User: The target is the bacterial Clp protease adapter protein ClpS: MANLNDWLNLEPLAEDQTRRAVKPPSLYSVILNNDDYTPMEFVIEVLQTFFAYDIERATQLMLTVHYKGKAVCGVFTAEVAETKVALINRYARDNEHPLLCTLEKA

The starting nanobody, numbered sequentially along its chain, is: QVQLVESGGGLVQPGGSLRLSCAASGFTFSSYHMIWVRQAPGKGPEWIAYIYGSVSELRDDSTKGRFTISRDNAKNTLYLQMTSLKPEDTALYYCARNSSLRREPDYRGPGTQVTVSS

Model: Every structure and binding outcome discussed here comes from computational prediction rather than measurement.

User: What does aspartate in place of the binder's Asn98, in CDR3, do?

Model: The mutant is predicted to bind worse. The swap adds a negative charge with little change in size, but neither version has a reliable pose, so contacts cannot explain the loss.

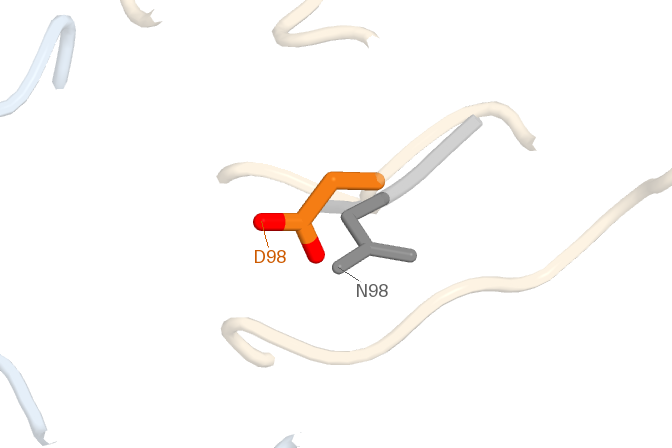
Aspartate (orange) in place of Asn98 (gray), with the old binder overlaid on the new pose and no target residue (blue in close-ups) near enough to draw. Each close-up shows one of several predicted models, with close polar atoms joined by dashes; the text follows the consensus of the predictions, so the two can differ.

User: And tryptophan in place of Leu101, in the same loop?

Model: This too is predicted to bind worse. Tryptophan is much bulkier, but with both poses uncertain, crowding is only a guess.

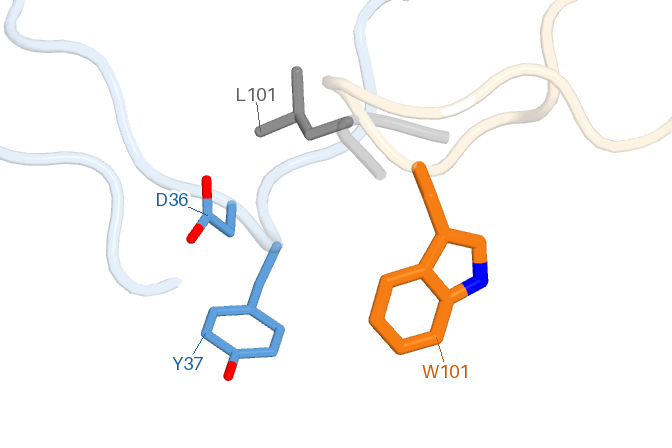
Tryptophan in place of Leu101, with target Asp36 and Tyr37 and the old binder overlaid on the new pose.

User: What about leucine in place of Val55, in CDR2?

Model: Predicted binding is worse. The side chain lengthens and stays hydrophobic, and there is no dependable pose to show why that hurts.

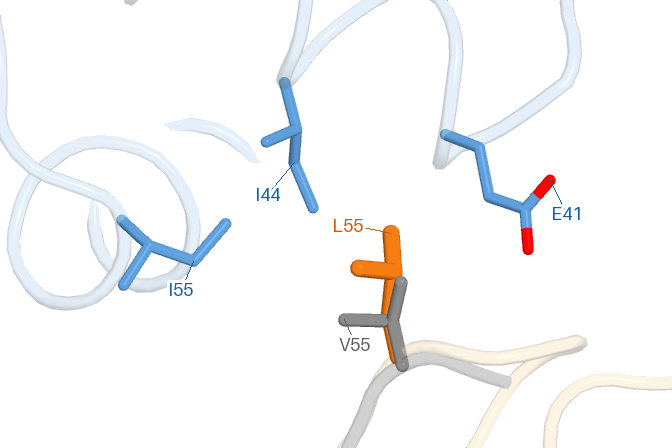
Leucine in place of Val55, with target Glu41, Ile44 and Ile55 and the old binder overlaid on the new pose.

User: Phenylalanine in place of Ser99, in CDR3?

Model: It is predicted to bind worse, so the starting design remains the parent sequence. An aromatic ring replaces a small hydroxyl, but neither binder is placed firmly enough to reveal a cause.

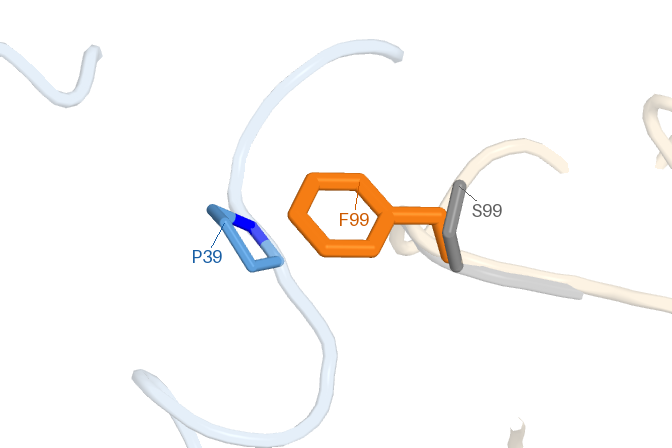
Phenylalanine in place of Ser99, with target Pro39.

User: Threonine in place of Ser100, next door?

Model: This mutant is predicted to bind far better and becomes the parent sequence. A well-defined pose now appears, with Thr100 hydrogen-bonding to the backbone of the target's Asp36 and resting against its Tyr37 and Pro39. Threonine keeps serine's hydroxyl and adds a methyl group, which probably improves packing and restricts the loop's shape.

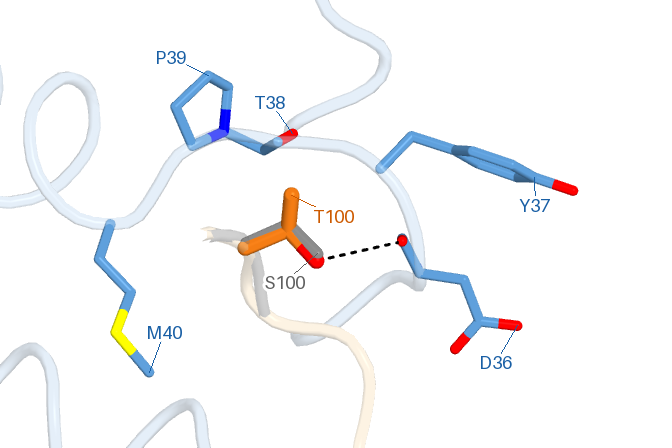
Threonine in place of Ser100, with target Asp36, Tyr37 and Pro39.

User: How does glycine in place of Ser99 fare?

Model: It is predicted to bind far worse. Ser99 forms a main-chain hydrogen bond with the target's Met40, whereas the mutant has no trustworthy pose. Glycine could make the same bond, so added flexibility may be the trouble in this parent sequence.

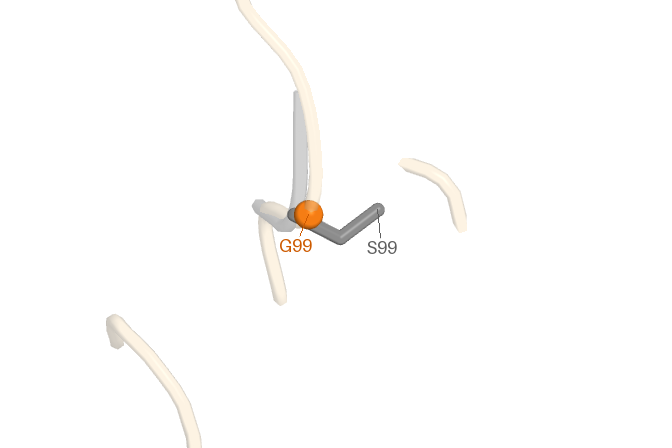
Glycine in place of Ser99, with no target residue near enough to draw.

User: Tryptophan in place of Tyr50, in CDR2?

Model: Binding is predicted to be far worse. Tyr50 lies against Thr59, Met62 and Leu63 on a target helix, and the swap leaves the pose uncertain. The larger double ring may not fit there.

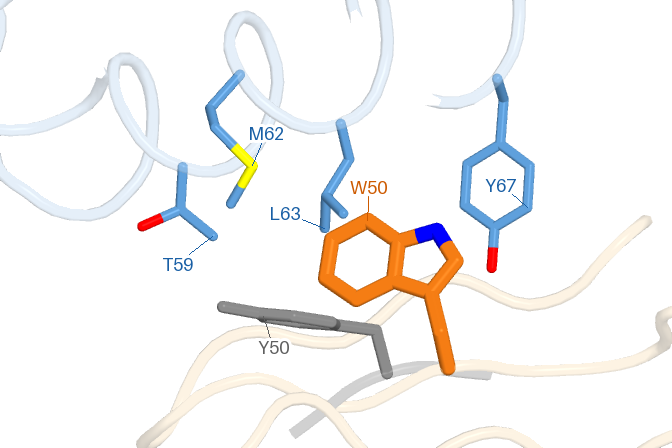
Tryptophan in place of Tyr50, with target Thr59, Met62, Leu63 and Tyr67.

User: Leucine in place of Thr100?

Model: The mutant is predicted to bind far worse, with no settled pose. Leucine lacks the hydroxyl that reaches the target's Asp36 backbone, and it may be too long for threonine's spot beside target Tyr37 and Pro39.

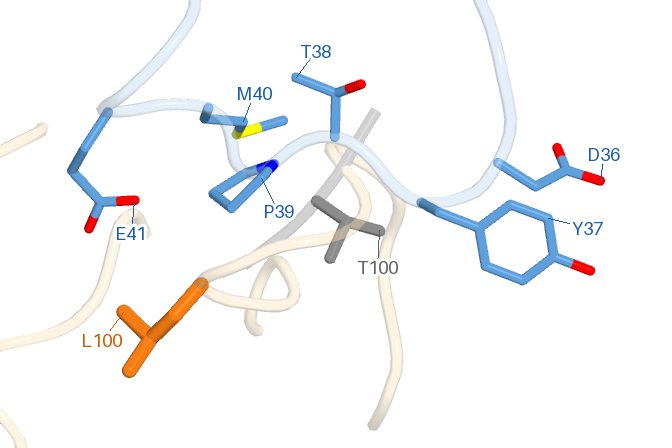
Leucine in place of Thr100, overlaid on the parent's pose, with target Asp36 through Glu41.

User: Glycine in place of Leu101?

Model: Far worse binding is predicted. Leu101 nestles among the target's Asn34, Asp35, Thr38, Val43, Met62, Val65 and His66, while its backbone hydrogen-bonds to Asn34, Thr38 and His66. It looks like a hydrophobic anchor in a pocket. Glycine would leave that space empty, which probably explains why the mutant cannot be placed reliably.

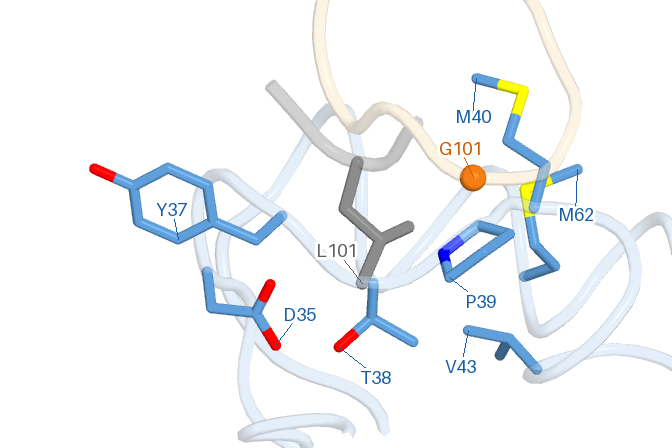
Glycine in place of Leu101, overlaid on the parent's pose, with target Asp35, Thr38, Val43 and Met62.

User: What happens with leucine in place of His33, in CDR1?

Model: It is predicted to bind better, and the swap is carried forward. His33 touches the target's Met40 and hydrogen-bonds to its Glu41; leucine gives up Glu41 and lies against target Met40 and Tyr67.

The binder's aromatic residues also change partners. Tyr52 gains target Met40 and Ile44, Tyr50 trades target Thr59 and Met62 for Tyr67, and Trp47 loses touch with that tyrosine. Better hydrophobic packing around Met40 plausibly outweighs the lost hydrogen bond.

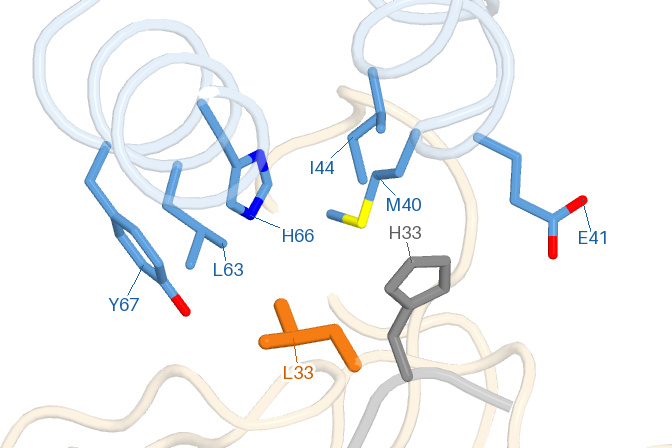
Leucine in place of His33, with target Met40, Glu41 and Tyr67.

User: Isoleucine in place of Tyr52, in CDR2?

Model: This one is predicted to bind far worse. Tyr52 spans the target's Met40, Ile44, Thr59 and Met62, and without it the pose becomes unreliable. A shorter, branched side chain probably cannot cover the same surface.

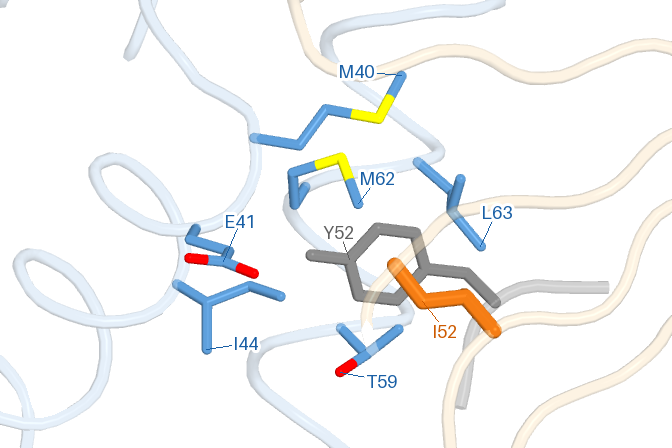
Isoleucine in place of Tyr52, with target Met40, Ile44, Thr59 and Met62.

User: Proline in place of Thr100?

Model: Predicted binding is far worse, and no clear pose remains. In this parent sequence, Thr100 rests on target Tyr37 and Pro39 without its earlier hydrogen bond. Proline's ring constrains the backbone and may distort the loop just before the binder's Leu101.

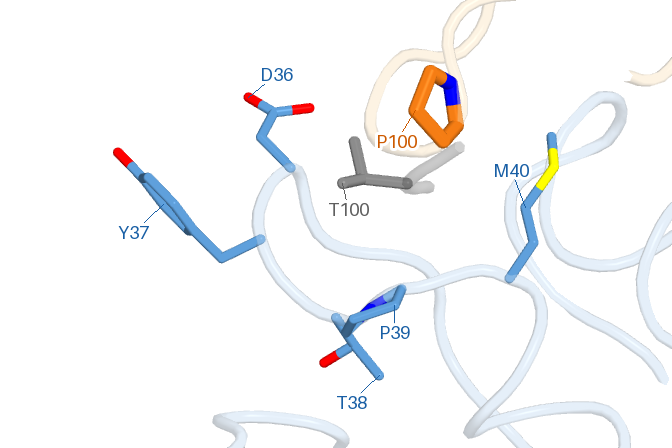
Proline in place of Thr100, with target Tyr37, Thr38 and Pro39.

User: Threonine in place of Leu101?

Model: Again the mutant is predicted to bind far worse. Leucine fills the pocket lined by target Val43, Met62 and Val65, while threonine yields no convincing pose. It is probably too short and polar for that space.

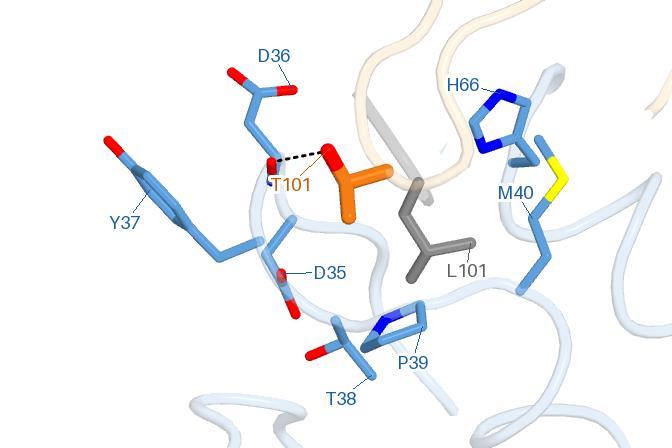
Threonine in place of Leu101, with target Asp35, Thr38 and His66.

User: What about glycine in place of Ser99 in the current parent sequence?

Model: Here it is predicted to bind better, and the swap is kept. Glycine preserves serine's main-chain hydrogen bond with target Met40, while the binder's Leu33 gains contact with target Leu63, and its Thr100 with target Thr38.

The same swap was far worse earlier, and the two parent sequences differ only at position 33. Perhaps once Leu33 steadies the interface, glycine's freedom lets the loop settle closer.

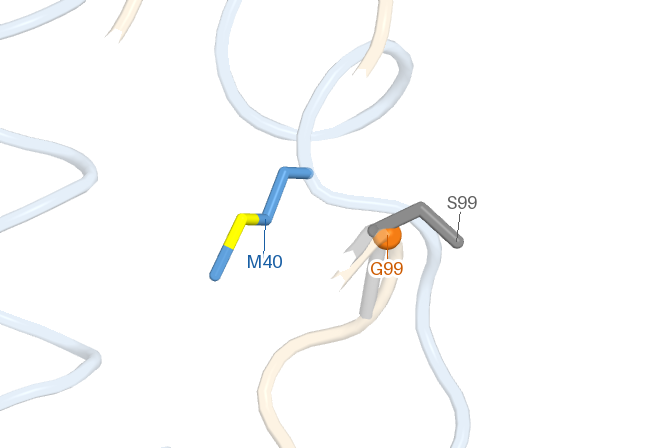
Glycine in place of Ser99, with target Met40.

User: Aspartate in place of Ser31, in CDR1?

Model: It is predicted to bind far worse. Ser31 hydrogen-bonds to the target's Glu41, and aspartate instead puts a negative charge beside that carboxylate. Repulsion is the likely cause. The binder's Asn98 also loses contact with target Met40, and a restored hydrogen bond from Thr100 to the target's Asp36 backbone does not compensate.

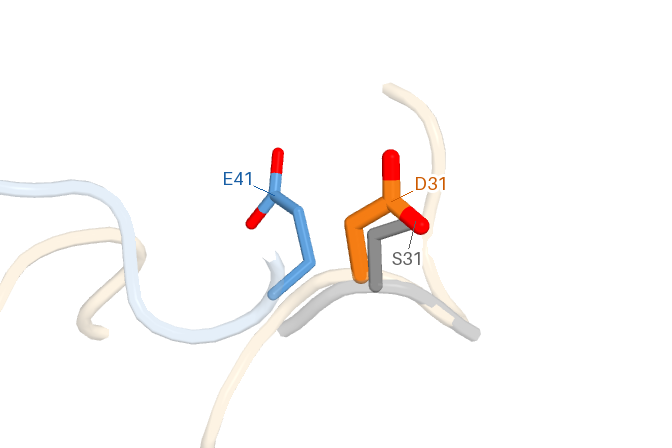
Aspartate in place of Ser31, with target Glu41.

User: And aspartate in place of Asn98 in the current parent sequence?

Model: The prediction is far worse binding. Aspartate keeps asparagine's contact with target Met40 and even adds a hydrogen bond to target His66, so the contacts do not explain the result. The cost of partly burying a charge is one possibility.

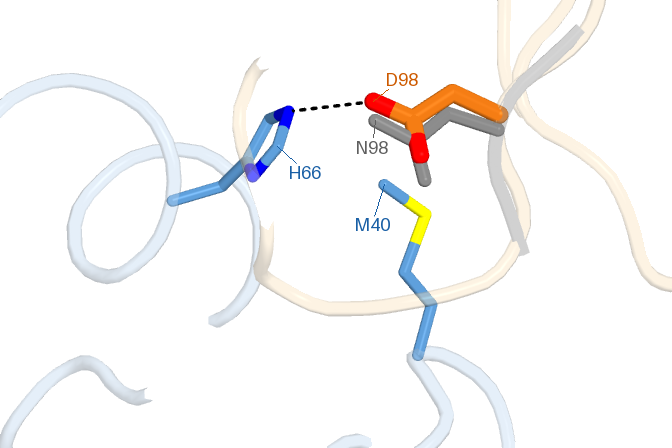
Aspartate in place of Asn98, with target Met40 and His66.

User: Asparagine in place of Arg102, in CDR3?

Model: The mutant is predicted to bind about as well, and the parent sequence keeps arginine. Both residues touch target Asp36, though asparagine loses a main-chain hydrogen bond with target Asp35. Neither that bond nor the positive charge appears essential.

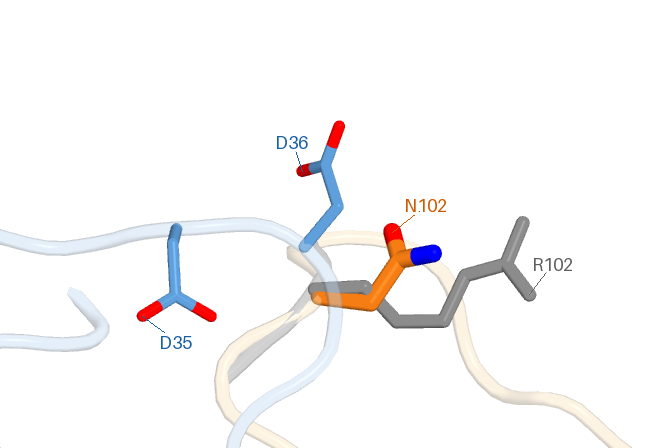
Asparagine in place of Arg102, with target Asp35 and Asp36.

User: Tryptophan in place of Tyr52?

Model: It is predicted to bind worse. Tryptophan retains tyrosine's contacts with target Met40, Ile44, Thr59 and Met62 and adds Glu41, so no lost contact accounts for the drop. The bigger ring may simply fit less comfortably.

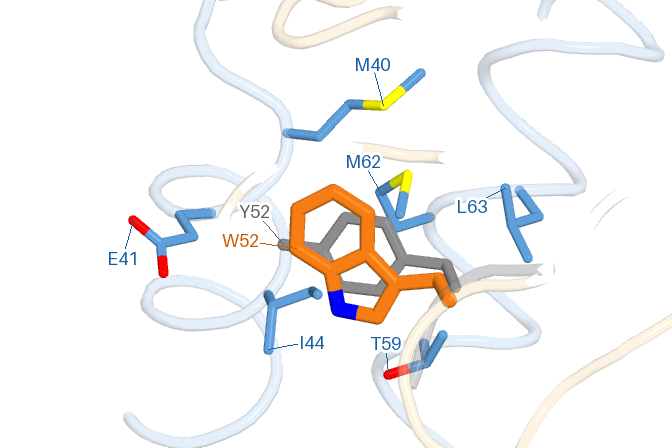
Tryptophan in place of Tyr52, with target Met40, Glu41, Ile44, Thr59 and Met62.

User: Which design comes out best overall?

Model: The one with leucine in place of His33, glycine in place of Ser99 and threonine in place of Ser100. It has a confidently modelled interface and is predicted to bind far better than the start.

Its sequence is: QVQLVESGGGLVQPGGSLRLSCAASGFTFSSYLMIWVRQAPGKGPEWIAYIYGSVSELRDDSTKGRFTISRDNAKNTLYLQMTSLKPEDTALYYCARNGTLRREPDYRGPGTQVTVSS

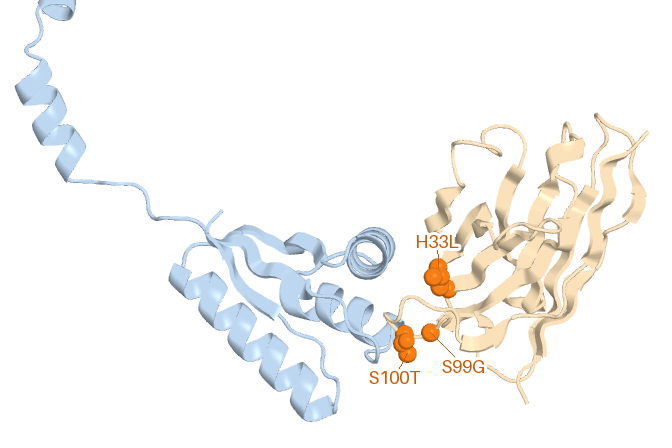
The final complex, with the target pale blue, the binder pale orange and side chains that differ from the start as orange spheres.

User: What does this target want from a binder?

Model: The predictions favor a CDR3 that sets Leu101 into the pocket lined by target Val43, Met62 and Val65, secured by backbone hydrogen bonds. Beside it, they favor small, branched threonine at binder position 100. Glycine at 99 helps with Leu33 present but hurts with His33, while 102 tolerates asparagine.

Outside CDR3, they favor hydrophobic leucine at 33 against target Met40, tyrosines at 50 and 52 against the target's helices, and a neutral hydrogen-bond donor such as serine at 31, facing target Glu41.

They argue against aspartate at 31 or 98, glycine or threonine at 101, leucine or proline at 100, tryptophan at 50 or 52, and isoleucine at 52. Extra bulk at 55, 99 and 101 also looks unfavorable, though that evidence comes only from designs with uncertain poses.